Target: a bacterial DUF4440 domain-containing protein.

Target sequence: MRFILFLTLLGVLAGMPTHAQKARPADQQQIAALMATQTSAWNKGDIEGFMTTYWHSDSLLFIGKNGVTYGWQATLDRYKKTYPDAAAMGKLDFKLLEFKPLASDTYLLIGKWHLERTIGDLQGHFSLILQKIKGQWKIIADHSS

Starting binder sequence: SERERLEEEFLAHQYYHDYLYDYAKEKLDDAEEDGMSEETAEEVAEAIAQMMEIYASSLEIAEKLGDEGMLAKVQKMKRQIEELIRRFQ

Here is the predicted structure of the unmutated complex.
Amino acid sequence: MRFILFLTLLGVLAGMPTHAQKARPADQQQIAALMATQTSAWNKGDIEGFMTTYWHSDSLLFIGKNGVTYGWQATLDRYKKTYPDAAAMGKLDFKLLEFKPLASDTYLLIGKWHLERTIGDLQGHFSLILQKIKGQWKIIADHSS
Amino acid sequence: SERERLEEEFLAHQYYHDYLYDYAKEKLDDAEEDGMSEETAEEVAEAIAQMMEIYASSLEIAEKLGDEGMLAKVQKMKRQIEELIRRFQ
């Protein structure tokens, strides 16, 4: 009953937005889902699953406090070295702040990250360049601080 | 597993809902200061419609899993949508 009443209140708007929502909102929703995939994989201790959201290429760029890492494999190795166990990994969460389209297949995503850890919390911001490659959004450049 | 997939979908909904809420709120704040343009009204209405879809899907997941924490978050989504509707009307 509450669900039906809520939809009835906005029923006038629901019929119009269906076609307007497909192009850009679908892209942003898919990118948010990609970030949820990262959180879910990380929180299971699965750094390899976490890395599936990144472009699997020698051209991948990752920028952190200690400089630039080039390539998917090197980025994976860097994550494993930096976060060697469950205590170091903690629990990850995100807050998405801005979706900026750069091209029809490319977005800049700005957000905040937080690691809840028994050994001391960490937090910061990220800037991601995401590109739609073969129908899937992938992170092609990551600056996290 | 199906539970893990639903939990991940719920989290994706949370991330995008939080973004849409802040986006619509900022548009309404600007409109109260500068007046509501037709373009801004369309943007806010679209955001609210998306939030309604996200709310419905999130509620379905929370009820299927019987998760009280998810139900509390869905109740918050509903209150935030109702707030935006009041300001938009």

All structures here are modelled, and every verdict on binding is a prediction drawn from them, not a measurement.

## Variant 1

Should I expect Glu8 to Thr and Ala12 to Gly, in the binder's first helix, to leave binding intact or change it?

Result: Change it, for the better, by prediction. Glu8 hydrogen-bonds to the target's Thr37; in a shifted pose, Thr8 bonds to the target's Ser40 instead and keeps contact with Ala36. Gly12 only grazes the target's Ala33, where Ala12 rested. Smaller side chains may let the helices settle together, though neither edit is isolated. This becomes the running best.

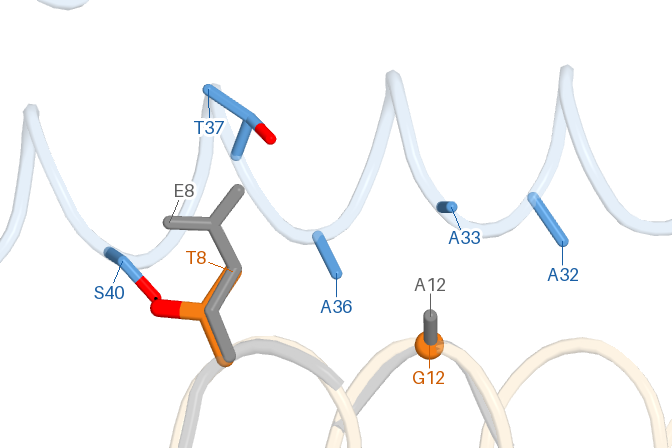
Glu8 to Thr and Ala12 to Gly near target Ala33, Thr37 and Ser40, with old side chains gray, new ones orange and target residues blue. Here and below, any dashes link polar atoms that lie close in one sampled model; the text follows the consensus of the predictions, so the two can differ.

## Variant 2

How does the variant with Thr8 to Tyr and Gly12 to Arg fare against the running best?

Result: It is predicted to fare far worse. Tyr8 trades the hydrogen bond to the target's Ser40 for one to the Ala33 backbone, while Arg12 leans on Ala33. Binder Gln50 gains a bond to target Gln29, but this alanine-rich face probably accommodates bulk poorly. Both edits are dropped.

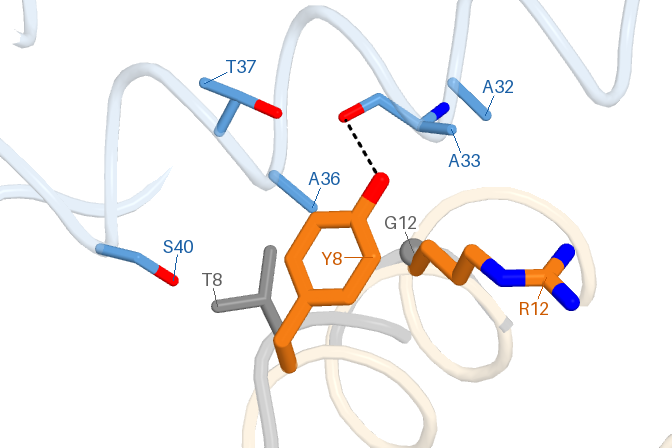
Thr8 to Tyr and Gly12 to Arg beside target Ala33, Ala36 and Ser40.

## Variant 3

With Thr8 to Arg and Glu42 to Lys, is binding tightened or loosened?

Result: Loosened, in the model. The pose shifts, and Arg8 lies against the target's Thr37 and Ser40 without threonine's hydrogen bond or its Ala36 contact, a plausible cost. Position 42, in the binder's second helix, has no lasting target contact either way. The running best stands.

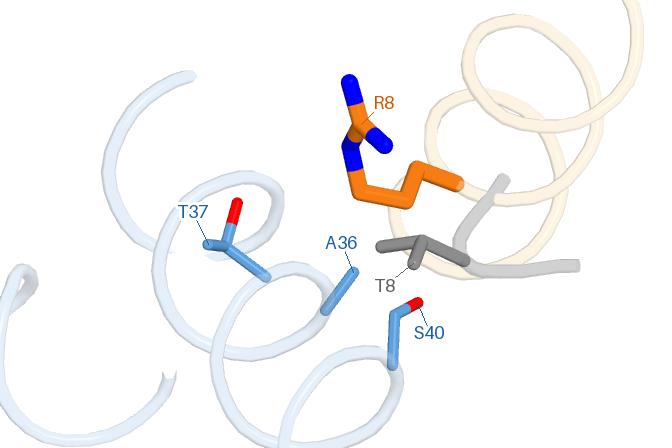
Thr8 to Arg beside target Ala36, Thr37 and Ser40.

## Variant 4

Which should bind more tightly, the running best or the variant with Tyr19 to Lys and Ile54 to Tyr?

Result: The running best, by a wide predicted margin, so it stays. Tyr19 covers the target's strand residues Leu96, Leu97 and Phe99, while Ile54 only brushes its Gln29. The variant cannot be placed reliably. Charged lysine seems ill suited to that hydrophobic patch, though Tyr54 may contribute.

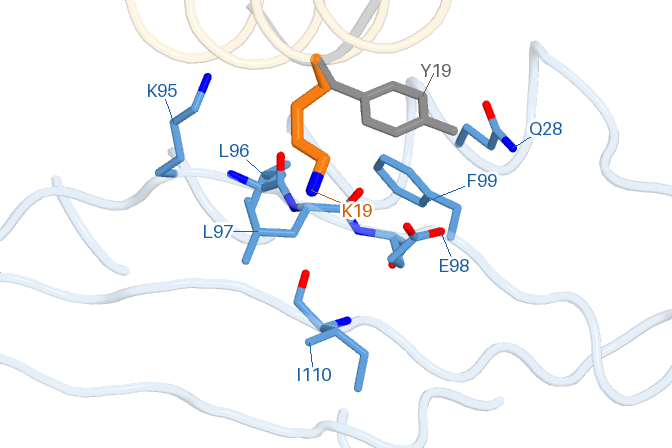
Tyr19 to Lys, overlaid on the earlier pose, near target Leu96, Leu97 and Phe99.

## Variant 5

Do Tyr16 to Ile and Asp22 to Glu leave binding better or worse?

Result: Worse, as computed. Ile16 still meets the target's Gln28 and Phe99, but loses tyrosine's hydrogen bond to Gln28 and its contact with Gln29 and Ala32. Glu22 keeps aspartate's charge yet loses its salt bridge to the target's Lys95. Either loss could matter, and neither edit is kept.

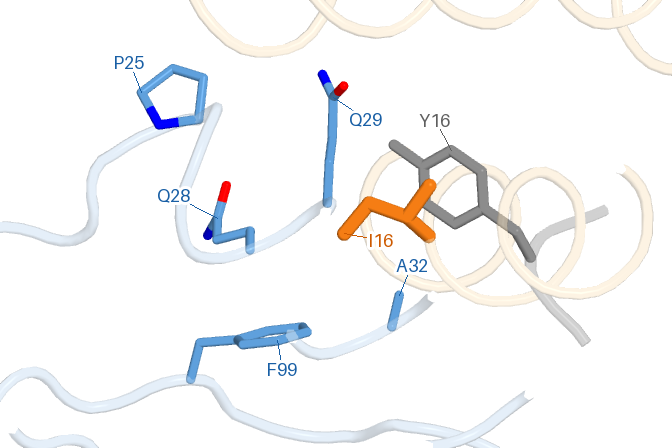
Tyr16 to Ile among target Gln28, Gln29, Ala32 and Phe99.

## Variant 6

Should I expect Tyr15 to Ala and Tyr19 to Lys to change binding?

Result: Yes, greatly and for the worse, by prediction. Tyr15 nestles among the target's Met35, Ala36, Phe94 and Leu96, hydrogen-bonding to Thr39, Asp93 and the Phe94 backbone. Alanine can hardly span this site between helix and strand, and the Tyr19 ring goes too. No dependable pose emerges, and the edits are discarded.

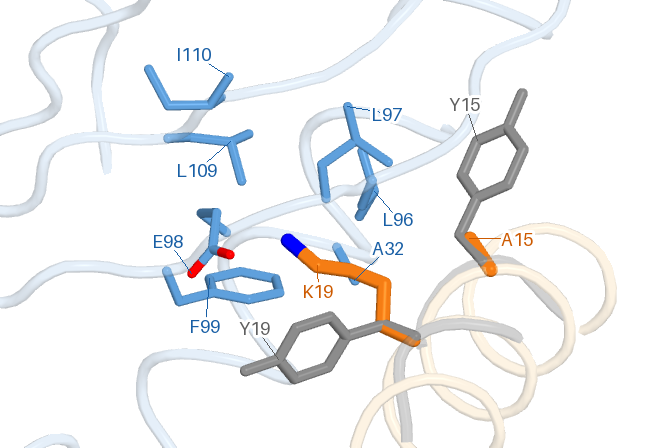
Tyr15 to Ala and Tyr19 to Lys, overlaid on the earlier pose, near target Ala32, Leu96 and Phe99.

## Variant 7

How does the variant with Gln50 to Ser and Ile81 to Thr fare?

Result: It is predicted to fare better. In the binder's second helix, Gln50 rests on the target's Pro25, which Ser50 only skims. Binder Glu46 now contacts Pro25, and Tyr16 gains a hydrogen bond to that proline's backbone, perhaps because serine leaves room. Position 81, in the third helix, makes no regular target contact, but an indirect effect remains possible. Both edits enter the running best.

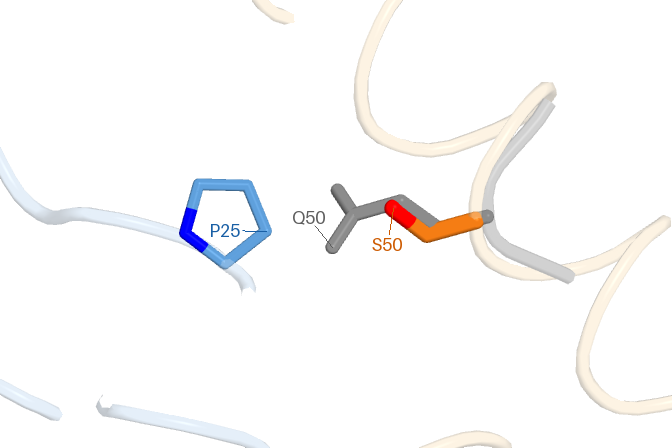
Gln50 to Ser beside target Pro25.

## Variant 8

With Glu4 to Gln and Ile54 to His, is binding tightened or loosened?

Result: Loosened, the model suggests. Position 4 stays marginal to the target's Lys44, while His54 presses on the target's Gln29, which isoleucine merely brushed. The pose shifts, and binder Tyr16 and Glu46 lose their hold on target Pro25, possibly outweighing the new contact. The running best is unchanged.

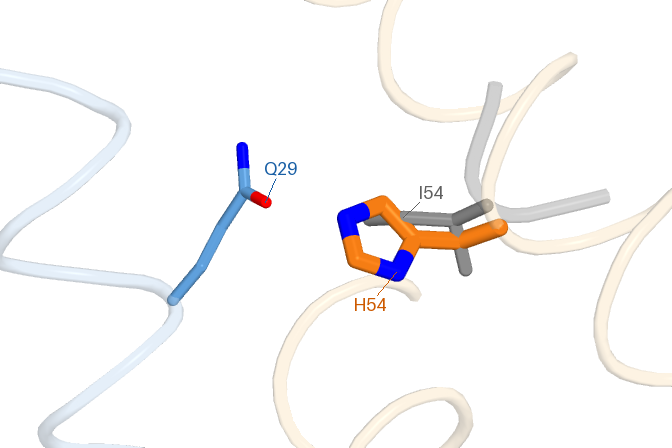
Ile54 to His beside target Gln29.

## Variant 9

Which should bind more tightly, the running best or the variant with Tyr15 to Glu and Asp22 to Glu?

Result: The running best, by far in the prediction, and it is retained. The variant finds no trustworthy placement. Glu15 would replace a well-packed ring with a negative charge near the target's Asp93, likely a poor match, and Glu22 may again forfeit the bridge to target Lys95.

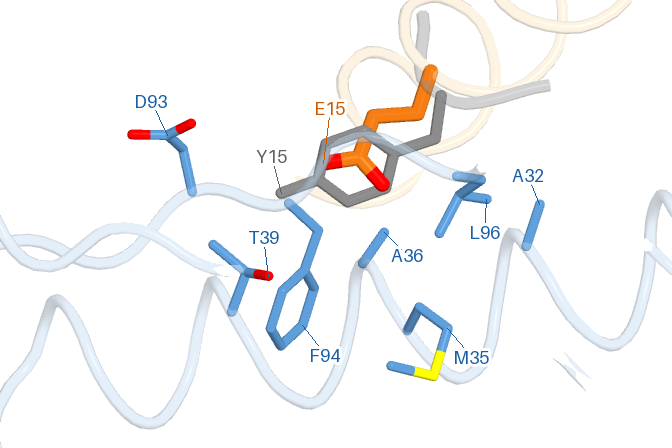
Tyr15 to Glu near target Met35, Thr39, Asp93 and Phe94.

## Variant 10

Do Glu4 to Arg and Thr8 to Ile leave binding better or worse?

Result: Worse, as modelled. The binder adopts a different pose: Arg4 forms a salt bridge with the target's Asp105, and Ile8 lightly touches target Leu102, Thr106, Ile129 and Gln131. Isoleucine lacks the hydroxyl that bonded to target Ser40, but which edit drives the move is unclear. Neither is adopted.

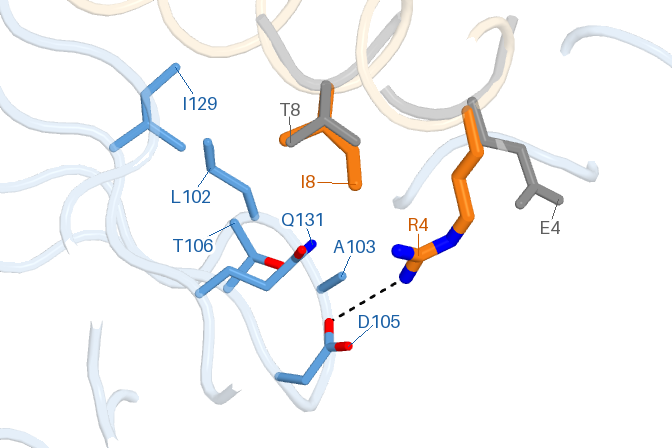
Glu4 to Arg and Thr8 to Ile near target Leu102, Asp105 and Ile129, with the old binder overlaid on the new pose.

## Variant 11

Should I expect Thr8 to Leu and Tyr19 to Ile to leave binding intact?

Result: No, predicted binding becomes much worse, and the pose is uncertain. Leucine cannot hydrogen-bond to the target's Ser40 as threonine does, and isoleucine, though hydrophobic, may not cover the target's Leu97 and Phe99 as a flat ring can. The running best carries on.

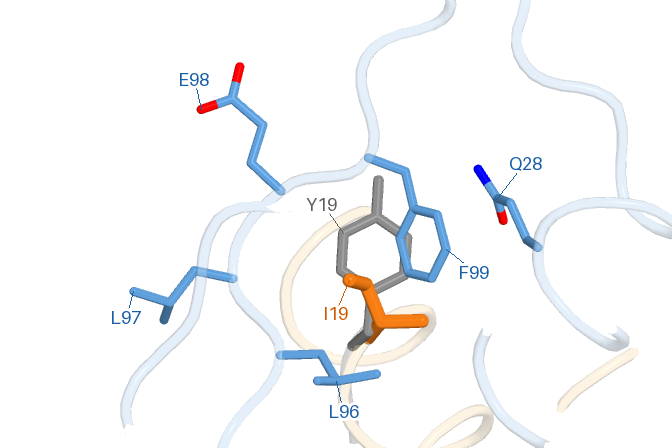
Tyr19 to Ile near target Leu96, Leu97 and Phe99.

## Variant 12

How does the variant with His13 to Glu and Tyr15 to Trp fare?

Result: It is predicted to fare worse. Trp15 occupies tyrosine's site and keeps the hydrogen bonds to the target's Asp93 and Phe94 backbone, but touches Thr39 without bonding to it. That loss may explain the decline, although the new charge at position 13, still only grazing target Gln29, could contribute. Both edits are set aside.

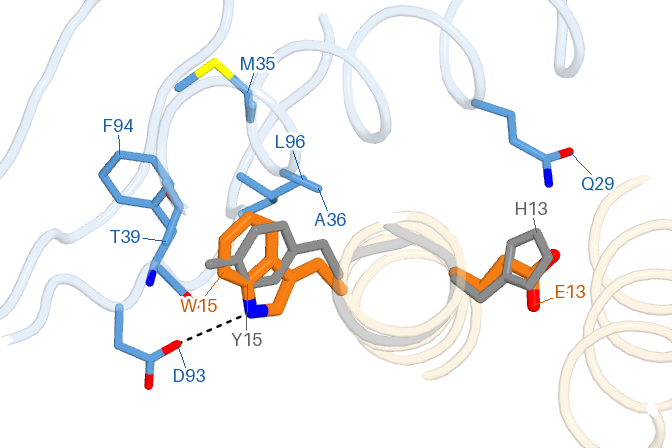
Tyr15 to Trp and His13 to Glu near target Gln29, Thr39, Asp93 and Phe94.

## Variant 13

With Tyr15 to Leu and Tyr16 to Ile, is binding tightened or loosened?

Result: Sharply loosened, by prediction, with no reliable pose. Both replacements are hydrophobic, but their side chains cannot make the tyrosines' hydrogen bonds, from position 15 to the target's Thr39, Asp93 and Phe94, or from 16 to its Pro25 and Gln28. Greasiness alone appears insufficient. The running best holds.

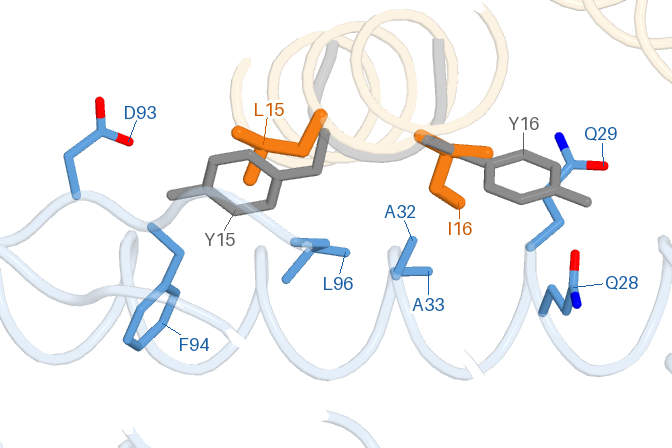
Tyr15 to Leu and Tyr16 to Ile, overlaid on the earlier pose, near target Gln28, Asp93 and Phe94.

## Variant 14

Which should bind more tightly, the running best or the variant with Leu11 to Lys and Tyr15 to Ala?

Result: The running best, which keeps its place by a large computed margin. Lys11 retains leucine's contact with the target's Ala36 but not Thr39. Ala15 reaches only target Leu96, losing tyrosine's hydrogen bonds, and binder Thr8 no longer nestles against target Ser40. The emptied tyrosine site probably costs most.

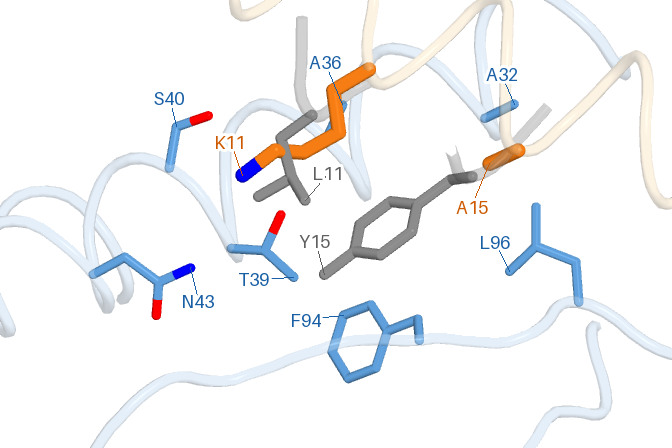
Leu11 to Lys and Tyr15 to Ala near target Ala36, Thr39 and Leu96.

## Variant 15

Do Tyr15 to Gln and Tyr19 to Arg leave binding better or worse?

Result: Far worse, in the prediction, and the binder's position is unresolved. Both replacements can hydrogen-bond, but these flexible, polar side chains presumably substitute poorly for rings against the target's Met35, Phe94, Leu96 and Phe99. Neither edit goes forward.

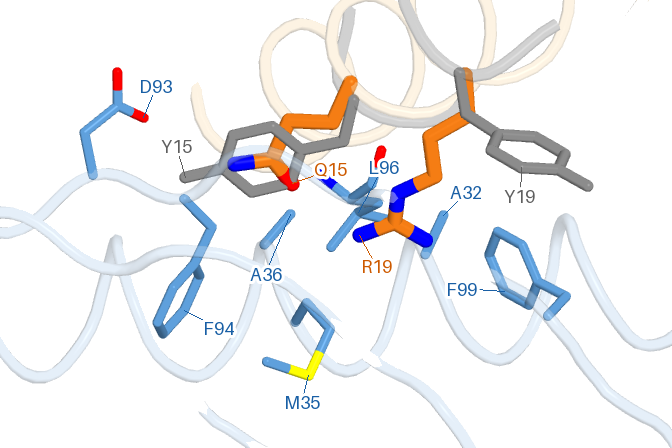
Tyr15 to Gln and Tyr19 to Arg, overlaid on the earlier pose, near target Met35, Phe94 and Phe99.

## Variant 16

Should I expect Leu11 to Gln and Tyr16 to Ile to change binding?

Result: Yes, it is predicted to weaken greatly, with no convincing pose. Glutamine makes the contact with the target's Ala36 and Thr39 polar, while isoleucine removes the hydroxyl serving its Pro25 and Gln28. Ile16 still allowed a pose in variant 5, hinting that Leu11 matters, though the designs differ elsewhere too. The running best remains.

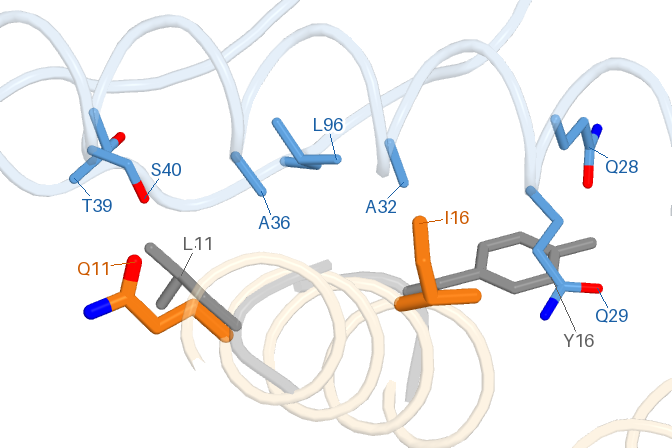
Leu11 to Gln and Tyr16 to Ile, overlaid on the earlier pose, near target Gln28, Ala36 and Thr39.

## Variant 17

How does the variant with Tyr15 to Trp and Tyr19 to Phe fare?

Result: It is predicted to fare far worse. Trp15 again misses the hydrogen bond to the target's Thr39, and binder Tyr16 loses its bond to target Pro25. Phe19 meets the same target residues as tyrosine, so the contacts do not fully explain the size of the drop. The hydroxyl at 19 may matter, but is not tested alone. Neither edit is kept.

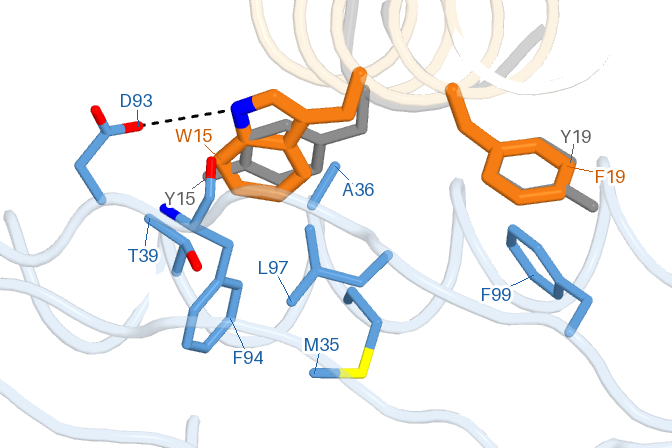
Tyr15 to Trp and Tyr19 to Phe near target Thr39, Asp93, Leu97 and Phe99.

## Variant 18

With Thr8 to His and Tyr15 to His, is binding tightened or loosened?

Result: Greatly loosened, as computed, and the binder cannot be placed with confidence. His15 is aromatic but may be too short to reach the target's Thr39 and Asp93 as tyrosine does, while His8 puts a ring where compact threonine bonded to target Ser40. Both edits are dropped.

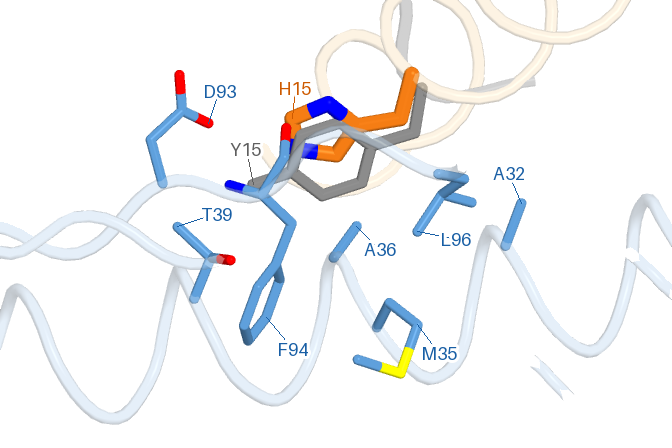
Tyr15 to His, overlaid on the earlier pose, near target Thr39, Asp93 and Phe94.

## The overall best

Variant 7 is the best design, carrying Glu8 to Thr, Ala12 to Gly, Gln50 to Ser and Ile81 to Thr. It is predicted to bind better than the start, with a confidently modelled interface.

Final binder sequence: SERERLETEFLGHQYYHDYLYDYAKEKLDDAEEDGMSEETAEEVAEAIASMMEIYASSLEIAEKLGDEGMLAKVQKMKRQTEELIRRFQ

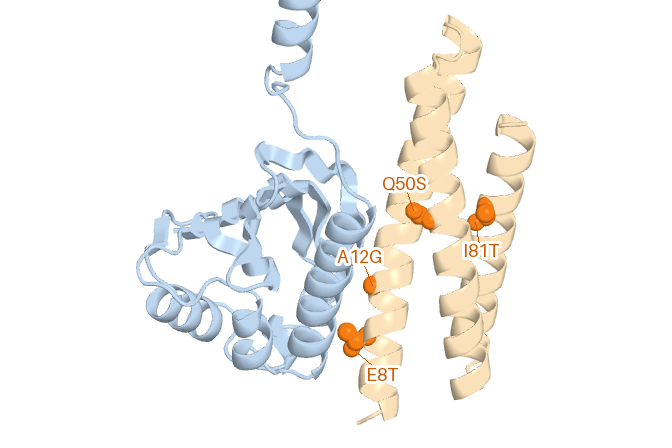
The final complex, with the target pale blue, the binder pale orange and side chains that differ from the start as orange spheres.

## What this target wants

The predictions favor a binder helix with tyrosines at 15, 16 and 19. Tyr15 combines hydrophobic packing with hydrogen bonds to the target's Thr39, Asp93 and Phe94. Tyr16 bonds to the target's Pro25 and Gln28, and Tyr19 covers its Leu96, Leu97 and Phe99. In support, they favor Leu11 against target Ala36 and Thr39, Asp22 paired with target Lys95, and compact residues facing the target's helix: Thr8 bonding to Ser40, Gly12, and Ser50 near Pro25, which binder Glu46 contacts.

They disfavor replacing those tyrosines, even with other aromatics, adding bulk at 8, 12 or 54, and making 11 polar. Because every variant pairs edits, each single-position preference remains an inference.